# Designing a minibinder against a Paenibacillus DUF1795 protein

An arginine, the only one in the binding site, sits beside a largely hydrophobic stretch of β-sheet on the target, a DUF1795 domain-containing protein from Paenibacillus. The binder has 64 residues. Every structure here is a computed model, and every gain, loss or tie is an estimate rather than a measurement.

Target sequence: MAILKDAAYPFNGCEFEIILKEKEEEGIISTVFFRFGTSFPELKADISCLQKELISAFLDMKIIDTITPKVFTTQDPGLSIYYIPESPRNGIDDVLFRLIFVLDAGEINQYIATETGPALCLLVTKKQINSFVQEYINEMK

Starting binder: MSDLRVVAFEAIDEEDDGERFLLVLFLNKKGIALSASVYRGEEVDEIIEELEESDYEFELRRYN

Computed backbone of the complex, before any changes:
């Protein structure tokens, strides 16, 4: 179990959660939650992937240090995470990272990736990303 | 219908041999993103044109 909350979570209730549901012979099934506070009902979905690929995707997210968009995902993705950099301005000391989680409806429904589906957009700090990834790795080992 | 808002991000996927992509977010009336679509390569220009001609309140951000 690992949870990543929007930096303004007390006001918007937006968060991403991932839970290990089941270990199978050739992979894992994880349950993901997209939470939108009171704006929209919570979305719950199961994704299937190799555990080491999911760990690798989250580790790549932890070391993000780029001014260009990045994608963090597995080879057979039910879930993709897009990093969109914020423009530097106004001398803000803490940089927020825009992460967009996308569930691939084609992959989940039919094993055919279509790169479209439900999404959750979070603004988070680097410290939050690091804590989330560490929490996830600790739960998996 | 005029309440619908779209924010899109155009960028280069450096890990995919420099292929362009367009990440399109669809926002609800409270400004919360609920869904996304991704387009790649030659479709990017076509989708941008369609969005510019649509009834959506459309914002495009380009990276490189």

Each mutant is compared with the parent sequence, meaning the best design up to that point. Residues belong to the binder unless marked as the target's.

## 1. F9M

The F9M swap gives a large predicted loss. In strand 1, F9 rests against target I84 and I100, whereas the methionine mutant has no reliable binding mode. A flat, rigid ring probably covers these isoleucines better than a flexible chain does.

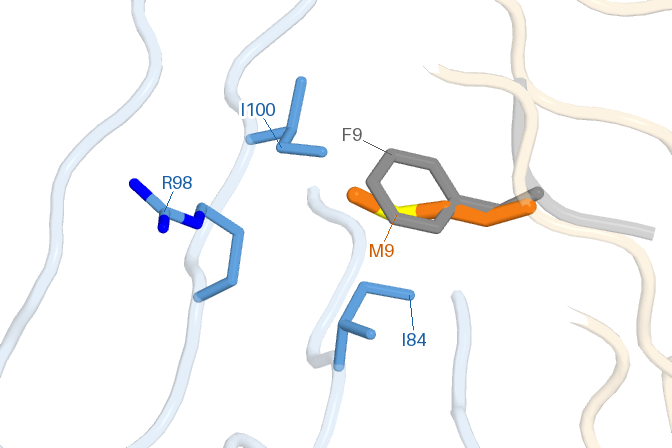
F9M beside target I84, R98 and I100, with the old side chain gray, the new one orange and target residues blue. Each close-up shows one of several predicted models, with close polar atoms joined by dashes; some don't hold up in repeat predictions, and the text doesn't count them.

## 2. L25Q, S35H, A36I, V38A

Together, L25Q, S35H, A36I and V38A produce a large predicted loss, and the binder's placement becomes uncertain. In the parent, L25 meets target I100. Along strand 3, S35 grazes the target, A36 touches target V102 and V38 touches target Y82. Added polarity, crowding or lost packing could each be responsible.

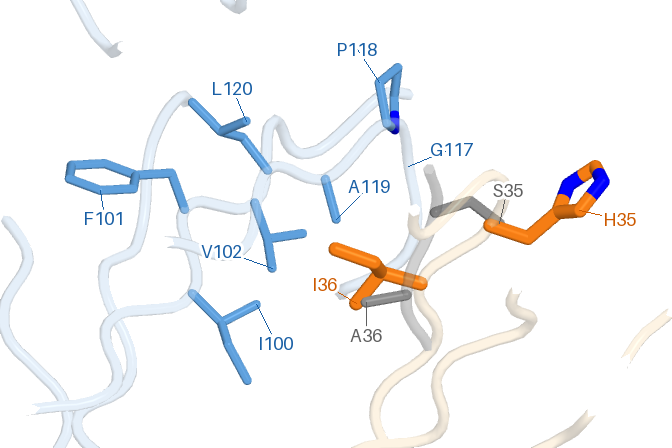
A36I and S35H near target V102, G117, P118 and A119.

## 3. E15K, L23Y

Combining E15K with L23Y leads to a large predicted loss. Loop residue E15 forms a salt bridge with target K70, and L23 in strand 2 lies against target Y82 and I100. The mutant cannot be placed with confidence, perhaps because lysine faces a like charge or tyrosine is too bulky.

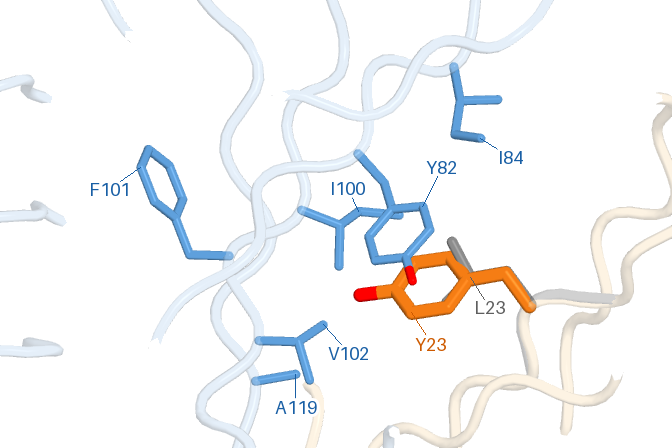
L23Y among target Y82, I84, I100 and V102.

## 4. K30D, R61E

With K30D and R61E, the predicted gain is large. In strand 4, R61 sits close to the like charge of target R98, and glutamate turns that encounter into a salt bridge. Loop residue K30 only brushes target T38 and S39, while aspartate nestles against target S39 and hydrogen-bonds to it, as N28 now does too. Either swap may contribute, and both enter the parent sequence.

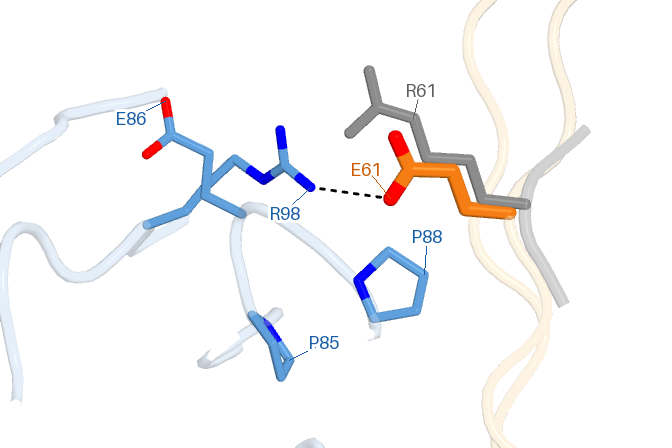
R61E with target P85, E86, P88 and R98.

## 5. E61K

Swapping E61 for lysine brings a predicted loss. The salt bridge to target R98 gives way to a like-charge pairing, which a new contact between L25 and target C121 does not offset. This single swap supports a preference for negative charge at position 61.

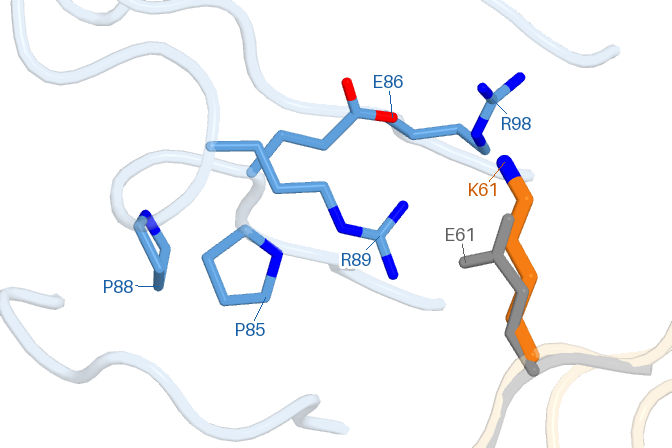
E61K near target P85, E86, R89 and R98.

## 6. L4Y, E14L, L27I, V38T

The mutant carrying L4Y, E14L, L27I and V38T shows a large predicted loss and no dependable docking. L4 and L27 have no lasting target contact in the parent, and E14 only skims target T68. V38 leans on target Y82 and pairs its backbone with target E115, so a hydroxyl there is one suspect, though effects on the fold are also possible.

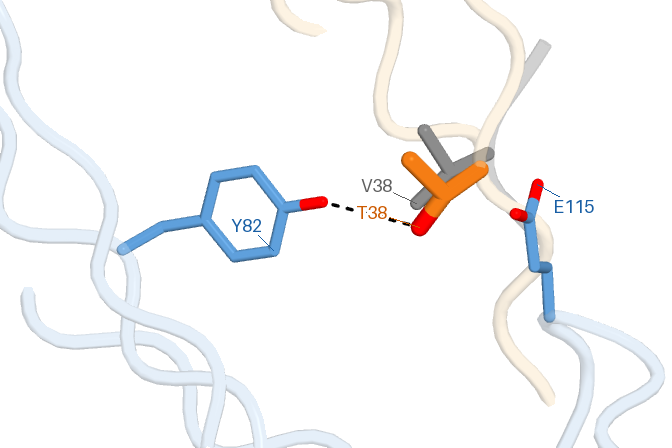
V38T beside target Y82 and E115.

## 7. F21I, D30E

A large predicted loss follows F21I and D30E. In strand 2, F21 reaches target V71 and Y82, but the shorter isoleucine holds neither. E30 keeps the aspartate's contacts with target S39, although N28 loses its hydrogen bond there and E61 loses its salt bridge. The missing ring is a plausible cause, but is not tested alone.

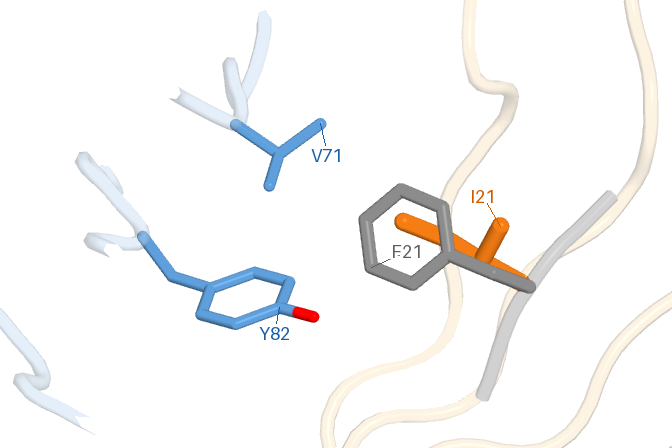
F21I with target V71 and Y82.

## 8. L23E, D30N, R40Y, E61V

L23E, D30N, R40Y and E61V add up to a large predicted loss, leaving the complex poorly defined. They put a charge where L23 meets target Y82 and I100, and neutralize the partner of target S39. They also remove the charges that let R40 pair with target E115 and E61 with target R98. These effects cannot be separated.

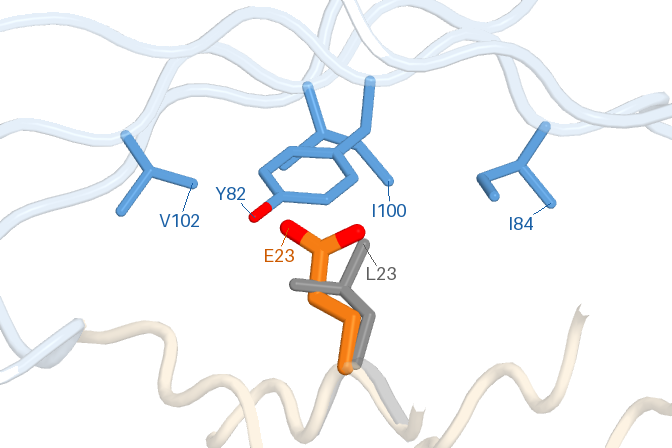
L23E among target Y82, I84, I100 and V102.

## 9. F21Y

F21Y earns a predicted gain. Tyrosine lies against target V71 and Y82 just as phenylalanine does, with no new hydrogen bond, so the contacts do not explain the improvement. Both rings reach a patch that isoleucine misses. Y21 joins the parent sequence.

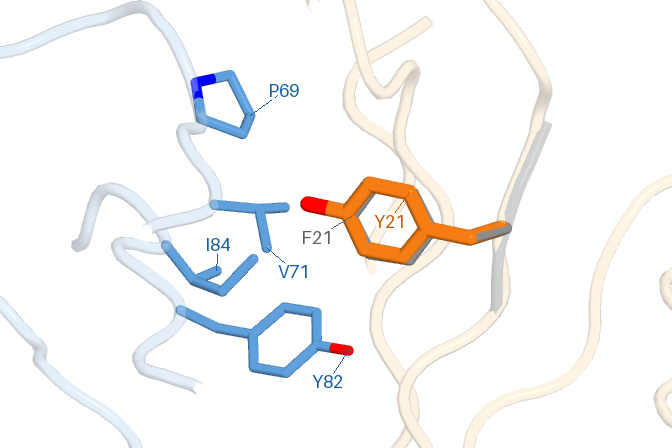
F21Y with target P69, V71, Y82 and I84.

## 10. I32H, V38N

Pairing I32H with V38N results in a large predicted loss, with no settled arrangement of the two chains. Loop residue I32 lightly touches target C14, F36 and S39, and V38 sits against target Y82. Both swaps bring polar groups to mostly nonpolar surroundings, and asparagine is also a poorer strand former than valine.

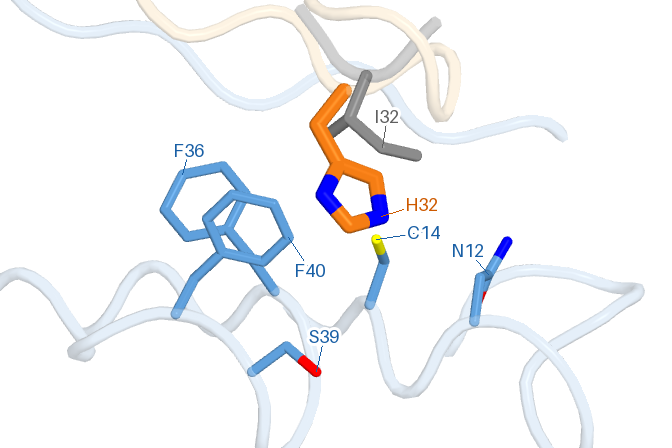
I32H near target C14, F36, S39 and F40.

## 11. A36H

On its own, A36H causes a large predicted loss. Histidine keeps the alanine's contact with target V102 and its backbone pairing with target G117. It adds packing against target T116 and G117, and hydrogen bonds to the backbone of target G117 and P118.

Nearby, however, N28 and D30 lose their hydrogen bonds to target S39, and I32 replaces L34 against target F40. In this sequence, making room for the ring seems to cost more than its contacts return.

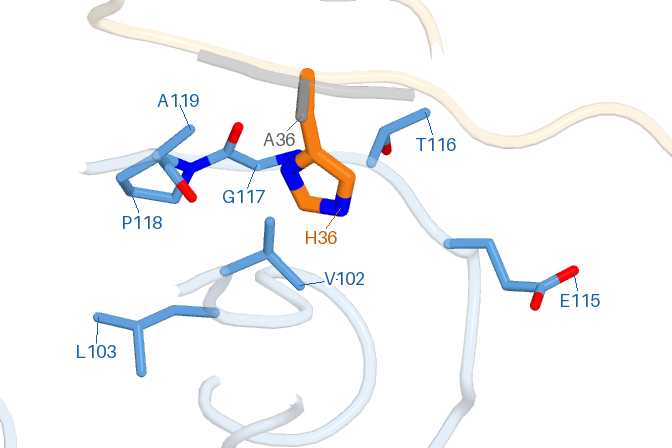
A36H beside target V102, T116, G117 and P118.

## 12. Y21V, L34E

For Y21V with L34E, the outcome is a large predicted loss and an unresolved binding mode. Valine is probably too short to replace Y21 against target V71 and Y82. Glutamate brings a charge to strand 3, where L34 meets the rings of target F36 and F40. Either change could be enough.

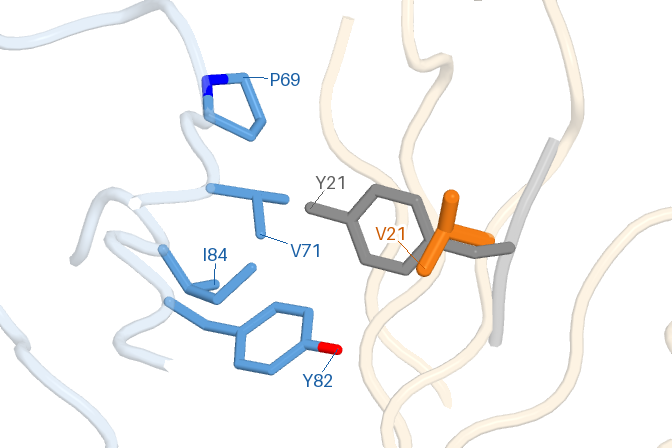
Y21V with target P69, V71, Y82 and I84.

## 13. A36T

Threonine in place of A36 gives a large predicted loss, and the binder finds no convincing position. Alanine fits against target V102 while its backbone pairs with target G117. Threonine, like the isoleucine in mutant 2, branches right next to the backbone and may crowd that pairing. Alanine and histidine have no branch there.

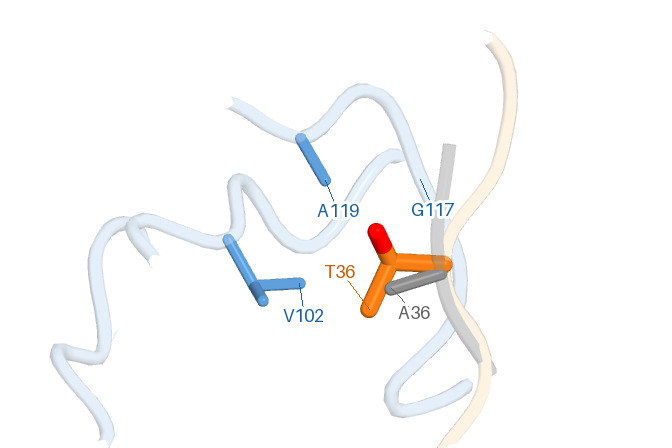
A36T near target V102, G117 and A119.

## 14. L25I

The L25I swap registers a large predicted loss. Both side chains touch target I100 from strand 2, so the contacts offer no explanation. The two isomers differ in where they branch, which may matter to the fit or to the binder's own fold.

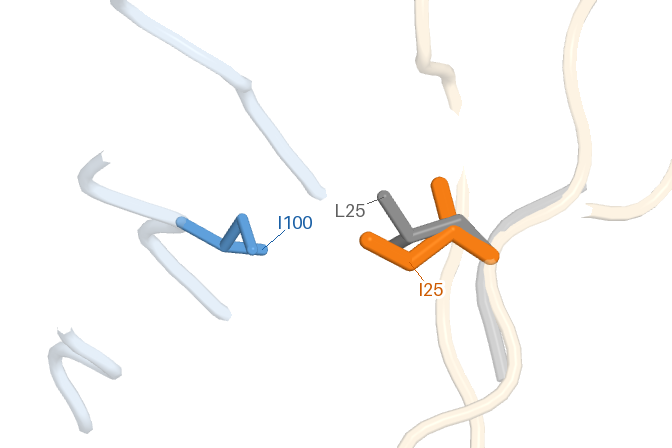
L25I against target I100.

## 15. F9Y, E14D, S35K, R40E

Introducing F9Y, E14D, S35K and R40E yields a large predicted loss with no trustworthy model of the complex. R40E sets an acid opposite target E115, the arginine's salt-bridge partner. F9Y adds a hydroxyl to the ring lying on target I84, R98 and I100. E14 and S35 are marginal contacts in the parent, but no swap can be singled out.

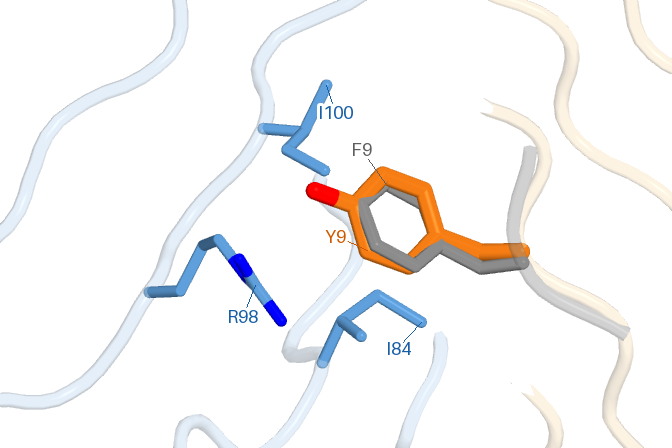
F9Y beside target I84, R98 and I100.

## 16. Y63F

Y63F is predicted to be about neutral. Near the binder's C-terminus, the ring still covers target P69, I84 and P85, but the hydrogen bonds to target R98 and the backbone of target P85 disappear. L23 picks up a contact with target I84. The ring appears to matter more than its hydroxyl, and the parent keeps Y63.

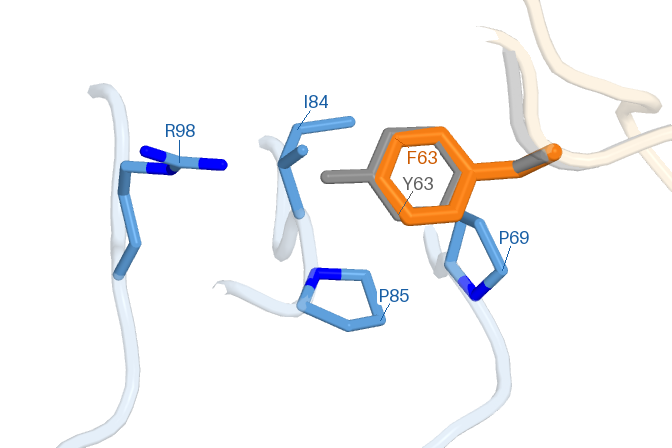
Y63F with target P69, I84, P85 and R98.

## 17. L4M, L34I, A36H, S37T

L4M, L34I, A36H and S37T together deliver a predicted gain. M4, like L4, makes no stable target contact. I34 preserves the packing against target F36 and F40 and the backbone pairing with target A119. T37 keeps the serine's hydrogen bond to target T116 and also presses against that residue.

H36 makes the contacts seen in mutant 11, touches target A119 and adds a backbone hydrogen bond to target T116. This time the bonds to target S39 survive, and N28 also reaches that serine's backbone, although V38 leaves target Y82. The accompanying swaps seem to make histidine acceptable, but which of them does so is unknown. All four are carried forward.

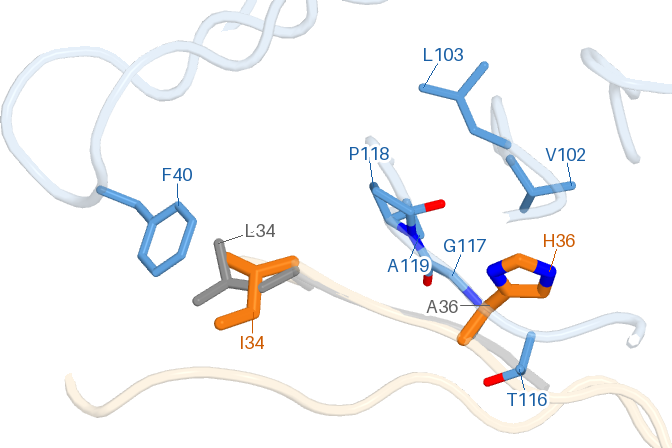
A36H and L34I with target F40, V102, T116, G117, P118 and A119.

## 18. E14F, L25F, T37R, E61R

From E14F, L25F, T37R and E61R comes a large predicted loss, with the binder's location left in doubt. E61R restores a positive charge opposite target R98, echoing mutant 5. The other swaps add bulk where L25 meets target I100, where T37 bonds to target T116, and where E14 skirts target T68 and K70. Any of them may share the blame.

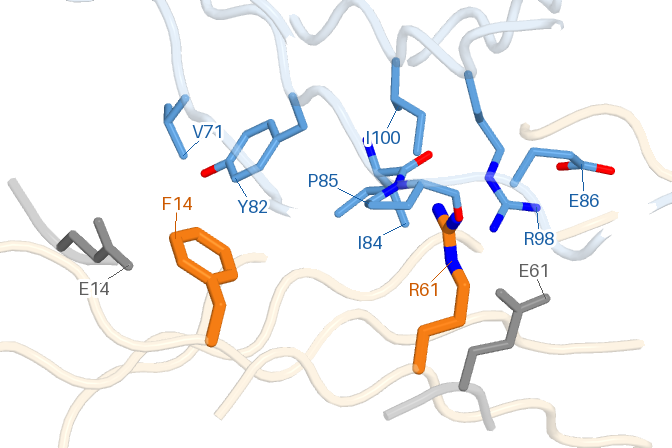
E14F and E61R near target V71, Y82, P85 and R98.

## 19. D16R

Reversing a loop charge with D16R produces a large predicted loss and no credible docked structure. D16 has no persistent target contact, so the parent's contacts do not account for this. Repulsion from target K70 or a disturbed loop is conceivable.

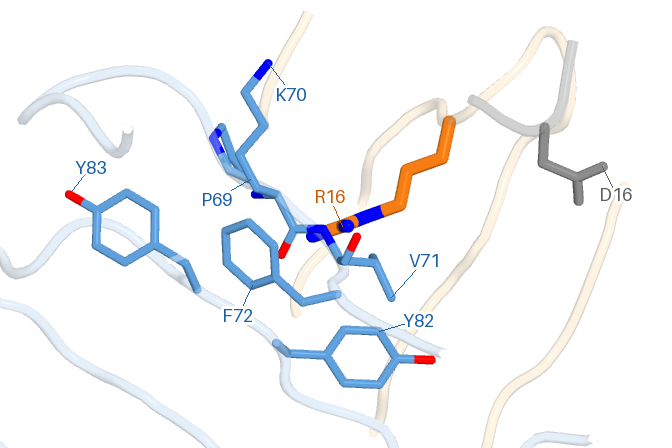
D16R near target P69, K70, V71 and Y82.

## The resulting design

Mutant 17 is the best overall, with a confidently modelled interface and a large predicted gain over the start. It carries L4M, F21Y, K30D, L34I, A36H, S37T and R61E.

Final binder: MSDMRVVAFEAIDEEDDGERYLLVLFLNKDGIAISHTVYRGEEVDEIIEELEESDYEFELERYN

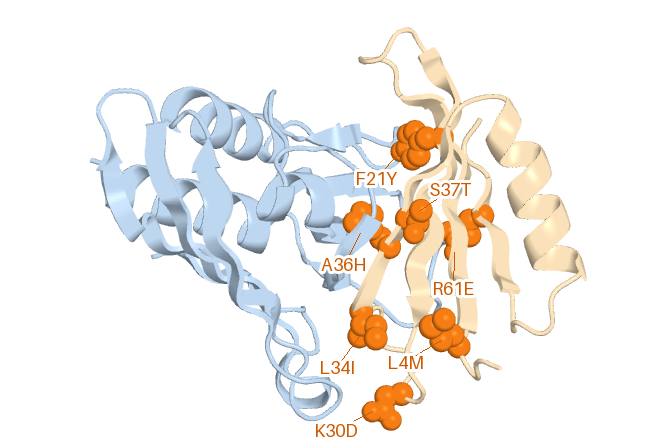
The whole final complex, with the target pale blue, the binder pale orange and the side chains that differ from the start as orange spheres.

## What this target wants

The predictions favor a binder whose strand 3 pairs, through positions 34, 36 and 38, with the backbone of target A119, G117 and E115. That strand suits a branched hydrophobic residue at 34, threonine or serine at 37 and valine at 38. Position 36 takes alanine, or histidine when L4M, L34I and S37T accompany it.

Over the hydrophobic face, the models favor aromatic rings: phenylalanine at 9 against target I84 and I100, tyrosine at 21 against target V71 and Y82, and either ring at 63 against target P69, I84 and P85. Leucines at 23 and 25 complete the cover of target I100. Around the rim, the favored design has glutamate at 61 for target R98, arginine at 40 for target E115, and N28 and D30 for target S39.

Single swaps argue against methionine at 9, arginine at 16, isoleucine at 25, threonine or an unaccompanied histidine at 36, and positive charge at 61. Combined swaps suggest, less firmly, avoiding short side chains at 21 and polar or charged ones at 23, 25, 32, 34 and 38.